Scientist: The target is quinol monooxygenase YgiN from Rhodobacterales: MYVVTVVFEPHVGQLEAFLPLMLENARRSLEDEPGCHRFDVCLSADRRSVFLYEIYEDETAFAAHVETAHFKSFDDAIVDLVRQKTVKTYALLEADVRPS

The starting design is a 64-residue minibinder: SEEEEFRRAKQYLKRVIYRRAKRFAKENGISTVKGVIIISKIFKAKTKTAKTAKELLGIAEELA

Folding the sequences together gives this model.
Amino acid sequence: MYVVTVVFEPHVGQLEAFLPLMLENARRSLEDEPGCHRFDVCLSADRRSVFLYEIYEDETAFAAHVETAHFKSFDDAIVDLVRQKTVKTYALLEADVRPS
Amino acid sequence: SEEEEFRRAKQYLKRVIYRRAKRFAKENGISTVKGVIIISKIFKAKTKTAKTAKELLGIAEELA
């Protein structure tokens, strides 16, 4: 599986405008995208960063995600709300090793 | 529990839909991305109205 992490840093005073948009995009991704398996939205203790932990079937499923109407709508709506966005990608490795 | 069974069935159905979308794209000579978008839209209503694991597994069987 294909992992995508995102850190958003909203502008001062914009967190409360940002969060509903972020949560709706997460909901639509889980509900409407067969290739999206996980979409966690996390808030830092100081409330200055929003961290996303996303899992897709493969890289193509993530490519499909960025082409969806709900992603494009989200991406357009948040342009002026965030000062920084950092994206990283990973292969998901299994930690569950069967006893033998 | 019925909630856990429903969640597992939904996860399974999503994977079946994704594989079907890749097959659809190949059969019609379009990108996998485009195929996923088309097939997801077609099956969205069916997955949204299903209330039980049995209903979800029935939909998955139709797609297989």
């Amino acid at each position: 599986m294909y992992v995508v992490t995102v850190v958003f840093e909203p502008h001062v005073g914009q967190l409360e405008a940002f969060l509903p948009l972020m949560l709706e995009n997460a909901r639509r991704s889980l509900e409407d995208e067969p290739g999206c398996h996980r979409f966690d939205v996390c808030l830092s203790a100081d409330r200055r960063s929003v961290f996303l932990y996303e899992i897709y079937e493969d890289e193509t499923a993530f490519a499909a995600h960025v082409e969806t109407a709900h992603f494009k709508s989200f991406d357009d709506a948040i342009v002026d709300l965030v000062r920084q966005k950092t994206v990283k990608t990973y292969a998901l490795l299994e930690a569950d090793v069967r006893p033998s | 529990s019925e909630e856990e069974e429903f969640r597992r069935a939904k996860q399974y159905l999503k994977r079946v839909i994704y594989r079907r979308a890749k097959r659809f794209a190949k059969e019609n000579g379009i990108s996998t991305v485009k195929g996923v978008i088309i097939i997801s839209k077609i099956f969205k209503a069916k997955t949204k109205t299903a209330k039980t694991a049995k209903e979800l597994l029935g939909i998955a069987e139709e797609l297989a």

Where does it sit?

Colleague: All structures and binding effects here are computed, with none measured in a laboratory. The site centres on the target's loop from E33 to C36, which includes P34. Beside it lie a helical stretch ending in E31 and D32, and another patch running from E57 to T68. The binder meets this acidic surface with its first two helices.

Scientist: The start is our baseline, and any better variant replaces it. The first step is K14Y/K22R. Binder K14 hydrogen-bonds to the backbone of target L30, E33 and C36 and rests against P34, while K22 forms a salt bridge with target D58. Better, worse or tie?

Colleague: Predicted worse, with no reliable placement of the binder. Tyrosine probably cannot reproduce lysine's hydrogen bonds, though this step alone cannot separate the swaps.

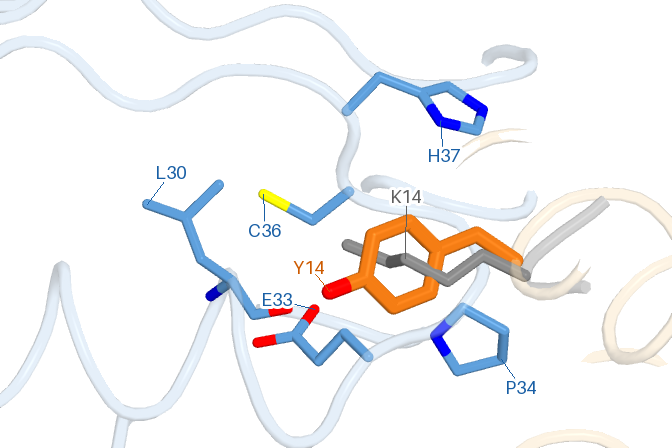
K14Y laid onto the earlier pose near target L30, E33, P34 and C36, with the old side chain gray, the new one orange and target residues blue. Only one of the repeated predictions is pictured each time, with dashes for its possible hydrogen bonds; only those that persist from model to model count as bonds in the text.

Scientist: What does K14A alone do to binding? It replaces the same backbone-bonding lysine.

Colleague: It greatly weakens predicted binding, and the pose is again uncertain. Lysine's long arm and charged tip likely anchor the binder among the backbone carbonyls, which alanine cannot reach.

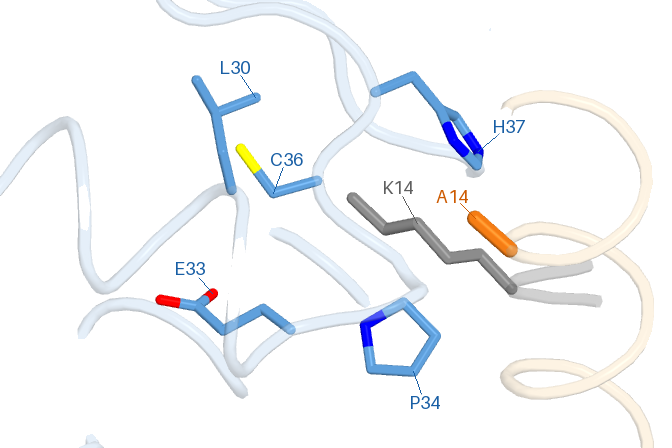
K14A beside target L30, E33, P34, C36 and H37.

Scientist: Binder I17, in the first helix, lies against target P34. Can I17A out-bind the baseline?

Colleague: Yes, by a large predicted margin, so it becomes the baseline. A17 still touches P34, and binder F43 now reaches target D32 and P34, although V33 loses target E67. The smaller side chain seems to let the loop settle between the binder's helices.

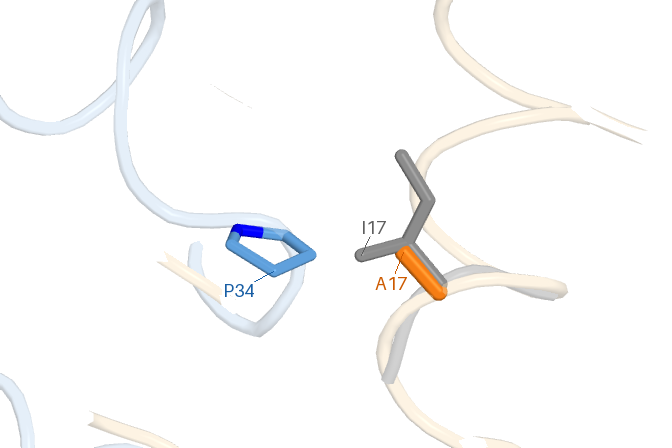
I17A next to target P34.

Scientist: Does Y18L reduce the binder's hold? Y18 contacts target G35, E57, D58 and A61, with hydrogen bonds to D58 and the A61 backbone.

Colleague: Yes, the predicted hold is much reduced. L18 touches target P34, G35 and E57, but the hydrogen bonds are gone. Nonpolar bulk is apparently a poor substitute for a ring tipped with a hydroxyl.

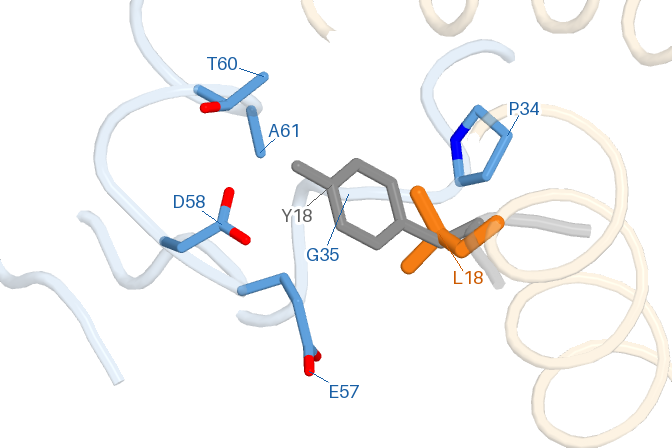
Y18L among target P34, G35, E57, D58 and A61.

Scientist: In the second helix, binder I37 touches target E67. Is I37L predicted to be the better binder?

Colleague: Yes, predicted better, and it joins I17A in the baseline. L37 keeps E67 and adds target A64. Leucine branches farther from the backbone, which may fit this helical surface more closely.

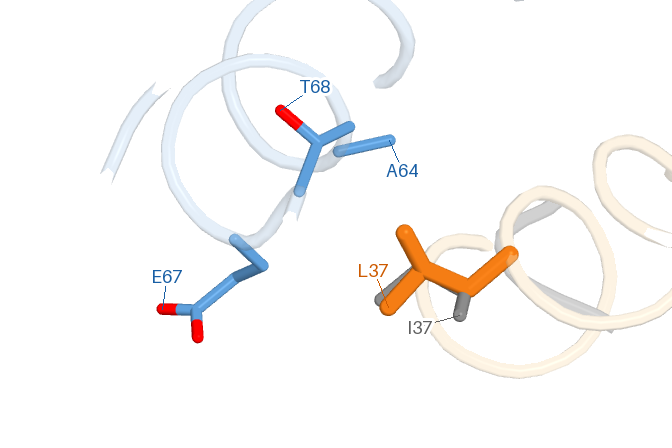
I37L facing target A64, E67 and T68.

Scientist: Binder S40 only grazes target D32 and P34. How would you tag S40W: better, worse or tie?

Colleague: Far worse in the predictions. W40 presses on both and hydrogen-bonds to the target's E31 backbone, and binder R15 and R19 gain contacts too. But V33 loses target A63, and V36 and L37 lose A64. The large ring probably levers the second helix out of place.

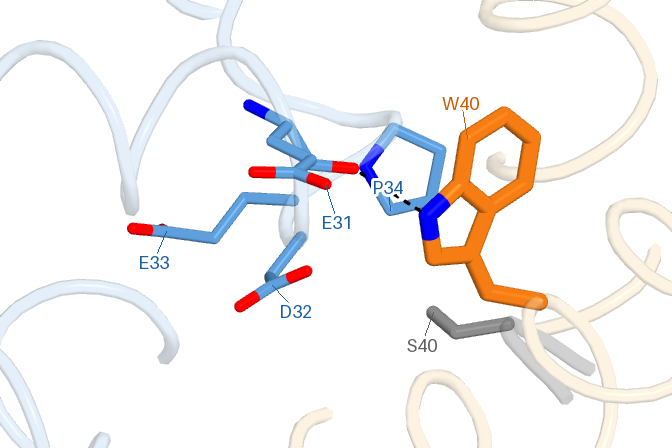
S40W near target E31, D32, E33 and P34, with the old binder laid onto the new pose.

Scientist: Binder F43 lies against target D32 and P34. What does F43I do to binding?

Colleague: It sharply weakens computed binding. I43 makes no lasting contact with the target, and binder L37 trades target A64 for T68. Isoleucine likely lacks the reach and flat face that let phenylalanine cover the proline.

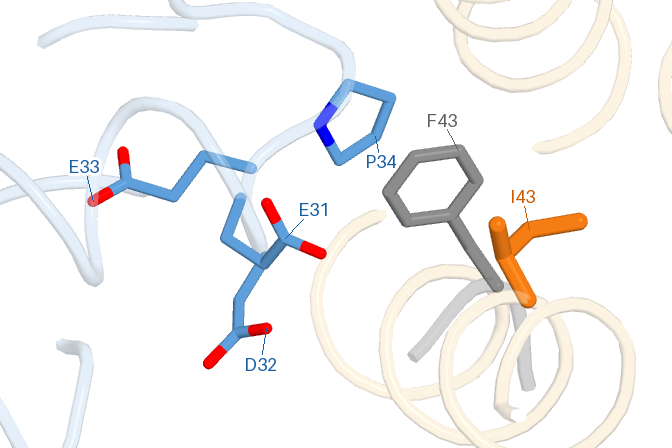
F43I beside target E31, D32, E33 and P34.

Scientist: Can A17N out-bind the baseline? The alanine sits against target P34.

Colleague: No, it is predicted to fall far short, and no dependable pose emerges. Asparagine is larger and brings a polar amide to a nonpolar ring. Since isoleucine also trails alanine, limited room is the likely common cause.

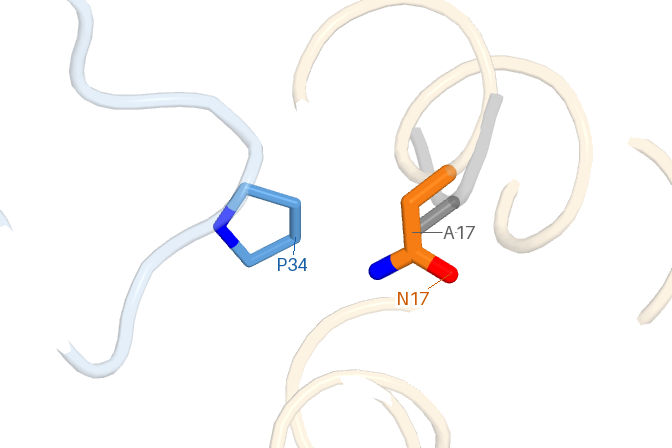
A17N next to target P34.

Scientist: Binder F6, early in the first helix, has no consistent contact with the target. Does F6Y loosen the hold?

Colleague: No, the modelled hold is about the same, and F6 stays. Y6 also remains off the interface, so its hydroxyl presumably has nothing there to engage.

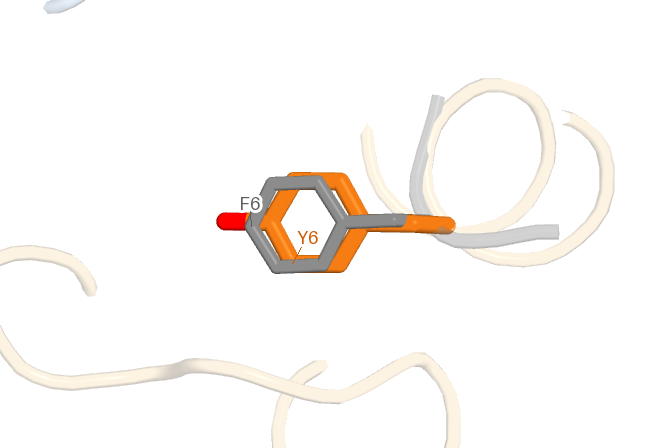
F6Y, with no target residue close enough to be drawn.

Scientist: Binder L37 meets target A64 and E67, and F43 meets D32 and P34. Is L37K/F43N predicted to bind better?

Colleague: No, predicted far worse, and the binder cannot be placed with confidence. Both swaps put polar groups where nonpolar side chains make contact. That is a plausible cause, but their separate costs are unknown.

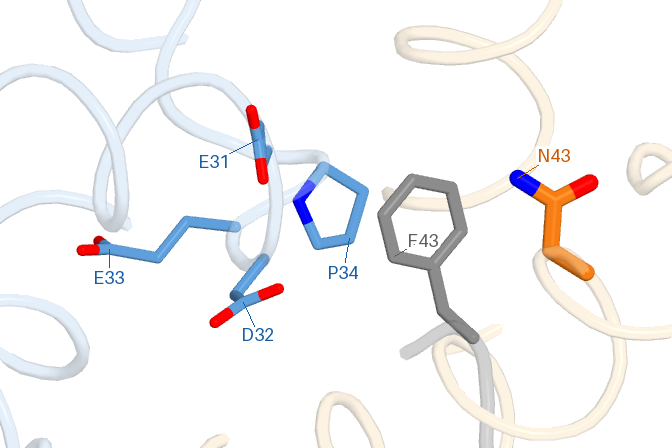
F43N near target E31, D32, E33 and P34.

Scientist: Now take K22R alone, at the lysine paired with target D58. Better, worse or tie?

Colleague: A predicted tie, so the baseline keeps lysine. R22 forms the same salt bridge. That points to K14Y as the likely trouble in the first step, although the baseline has since changed.

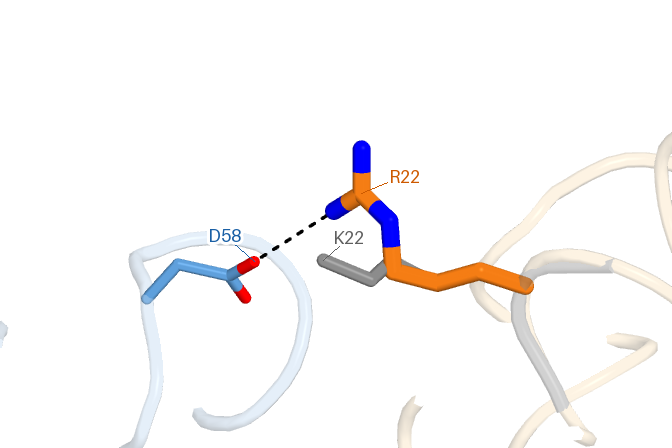
K22R beside target D58.

Scientist: What does V33P/L37I do to binding? Binder V33 touches target A63 and A64, and L37 touches A64 and E67.

Colleague: Predicted binding drops steeply. P33 keeps valine's partners and adds target T60, while I37 retains only E67. This undoes the helpful leucine swap, and proline may also disturb the second helix, but its own effect is not isolated.

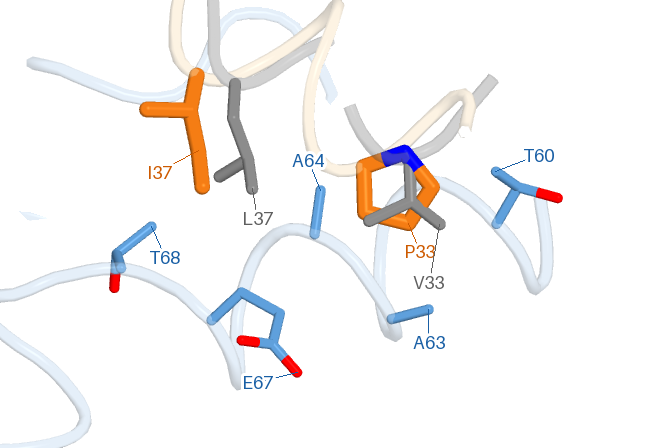
V33P/L37I facing target T60, A63, A64, E67 and T68.

Scientist: Can S40F out-bind the baseline? This is the serine that just brushes target D32 and P34.

Colleague: No, it is expected to fall short. F40 contacts target E33, P34 and A64, so the contacts alone don't explain the decline. As with tryptophan, an aromatic ring may be too bulky for the gap.

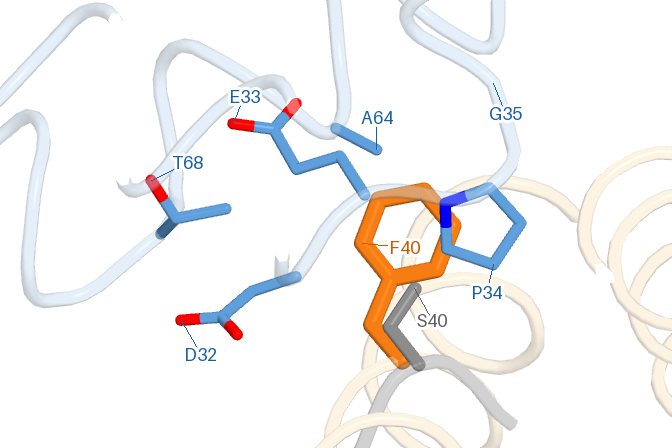
S40F among target D32, E33, P34 and A64.

Scientist: Binder V36 rests on target A64, and F43 on D32 and P34. Does V36Y/F43Y reduce the hold?

Colleague: Yes, the computed hold is far weaker. Y43 keeps the same partners. Y36 spreads over target P34, G35, A61 and A64 and hydrogen-bonds to the G35 backbone. Meanwhile binder Y18 loses its G35 contact and its bond to A61, and K22 loses its salt bridge. Y36 may be intruding on Y18's space, though a cost from Y43 cannot be excluded.

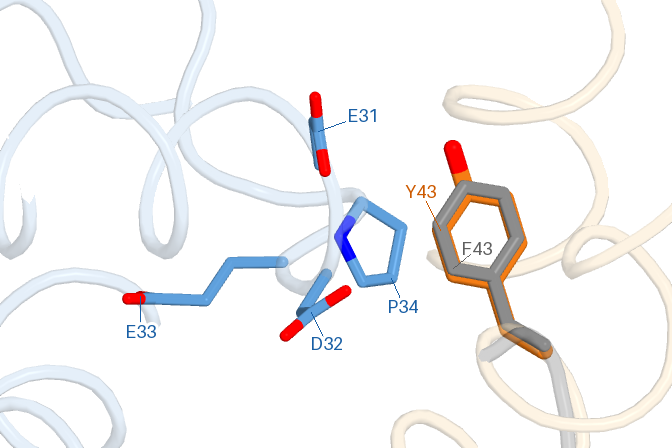
F43Y beside target E31, D32, E33 and P34.

Scientist: Next is Y18R/K44E. Binder Y18 spans the loop and bonds to target D58 and A61. K44 forms a salt bridge with target D32 but also sits near the like charge of R28. Is this variant predicted to be better?

Colleague: No, predicted far worse, without a trustworthy pose. Glutamate might suit R28, but it would likely repel D32, and arginine gives up tyrosine's ring and hydroxyl. Either swap could be responsible.

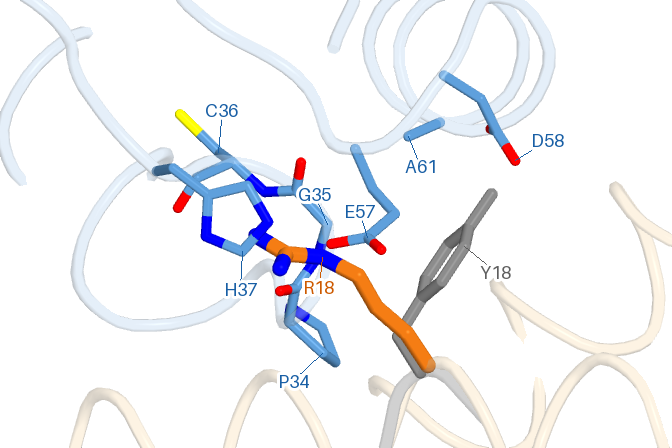
Y18R laid onto the earlier pose near target P34, G35, E57, D58 and A61.

Scientist: V36W/F43I changes the valine on target A64 and the phenylalanine on target D32 and P34. Which tag fits: better, worse or tie?

Colleague: Far worse, as computed, and the binding position is unresolved. F43I is already very costly alone, so this says little about W36, although crowding is plausible.

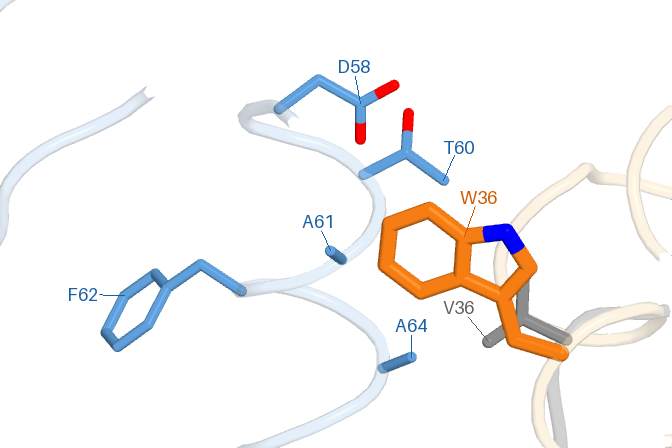
V36W laid onto the earlier pose near target D58, T60, A61, F62 and A64.

Scientist: Binder K10 hardly reaches target E31, while K22 pairs with target D58. What does K10F/K22L do to binding?

Colleague: It strengthens predicted binding, and both swaps enter the baseline. F10 lies against E31, L22 has no stable target contact, and binder T32 loses target T60. The ring may gain by covering the carbon stem of the glutamate, but neither swap can take the credit alone. The salt bridge to D58 appears dispensable in this pairing.

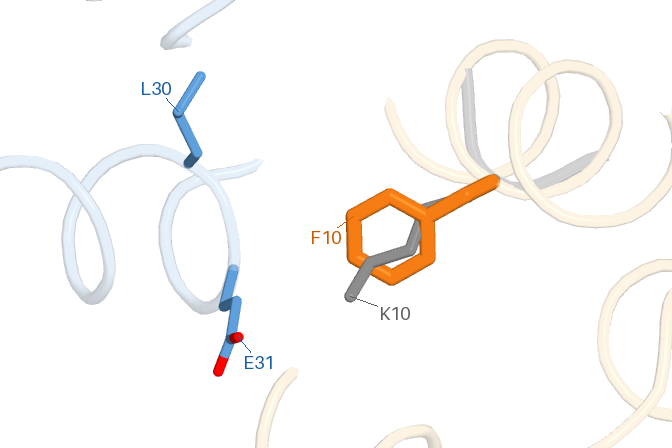
K10F beside target L30 and E31.

Scientist: Can F10E/Y18R out-bind that baseline? F10 touches target E31, and Y18 touches target P34, G35, E57, D58 and A61.

Colleague: No, it falls far short in the predictions, with no well-defined pose. E10 would face another negative charge, and R18 again removes the tyrosine. Both may contribute, and an acidic surface evidently does not guarantee a gain from variants carrying extra arginine.

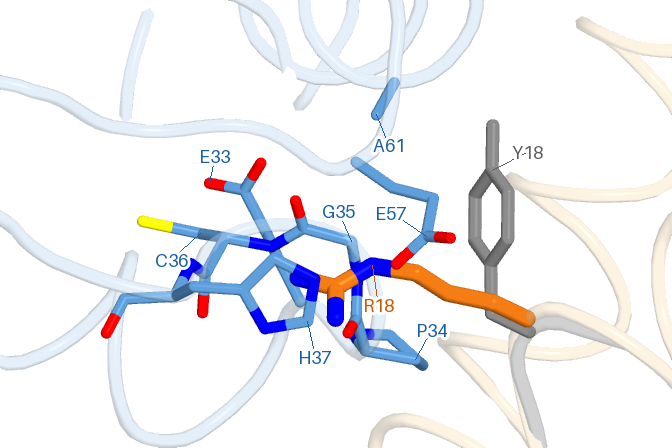
Y18R laid onto the earlier pose near target E33, P34, G35, E57 and A61.

Scientist: Does S40I reduce the hold? The serine still only skims target D32 and P34.

Colleague: No, the predicted hold is essentially unchanged, so serine stays. I40 touches target E33, while binder K44 loses its salt bridge with D32. Gain and loss may cancel, and isoleucine seems small enough to avoid the penalty seen with the rings.

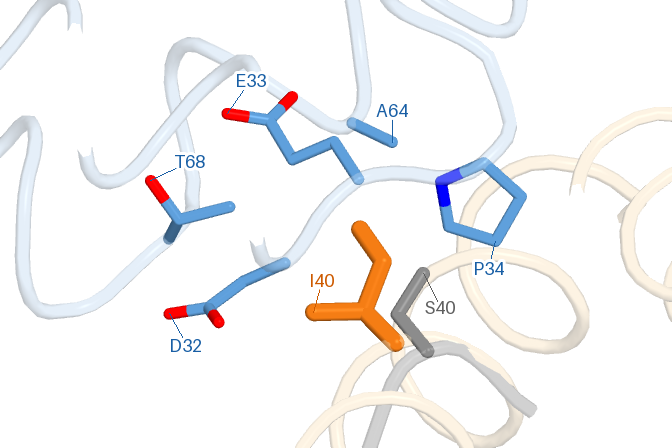
S40I among target D32, E33, P34, A64 and T68.

Scientist: Which design ranks best overall?

Colleague: The one carrying K10F/I17A/K22L/I37L, predicted to bind far better than the start, with a confidently modelled interface: SEEEEFRRAFQYLKRVAYRRALRFAKENGISTVKGVLIISKIFKAKTKTAKTAKELLGIAEELA

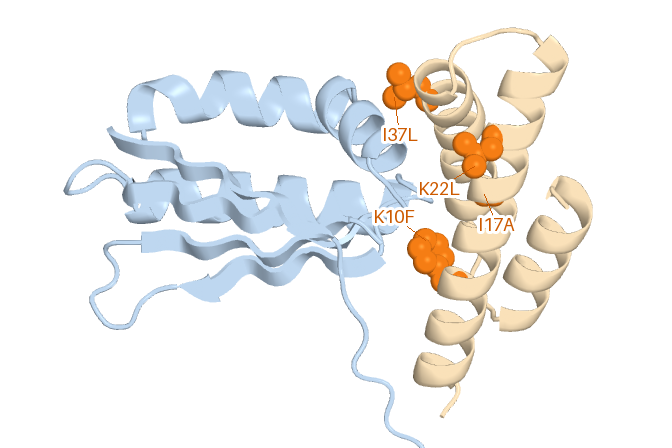
The whole final complex, with the target pale blue, the binder pale orange and side chains that differ from the start as orange spheres.

Scientist: So what does this target want from a binder?

Colleague: The predictions favor a close fit around target P34. On the binder's first helix, that means lysine at 14 to hydrogen-bond with the target backbone, a small alanine at 17 to leave room for the proline, and tyrosine at 18 to cover the loop and bond to target D58 and A61. Phenylalanine at 10 and leucine at 22 are favored as a pair.

On the second helix, they favor phenylalanine at 43 against target D32 and P34, and leucine at 37 against A64 and E67. The best design also keeps compact valines at 33 and 36 on the target's alanine patch, and lysine at 44 beside D32, though no single swap tests those positions.

They argue against replacing binder K14, Y18 or F43 with side chains that lose their contacts, enlarging position 17, or putting an aromatic ring at 40 and possibly 36. Added contacts do not ensure stronger predicted binding, especially when they displace the ones already there.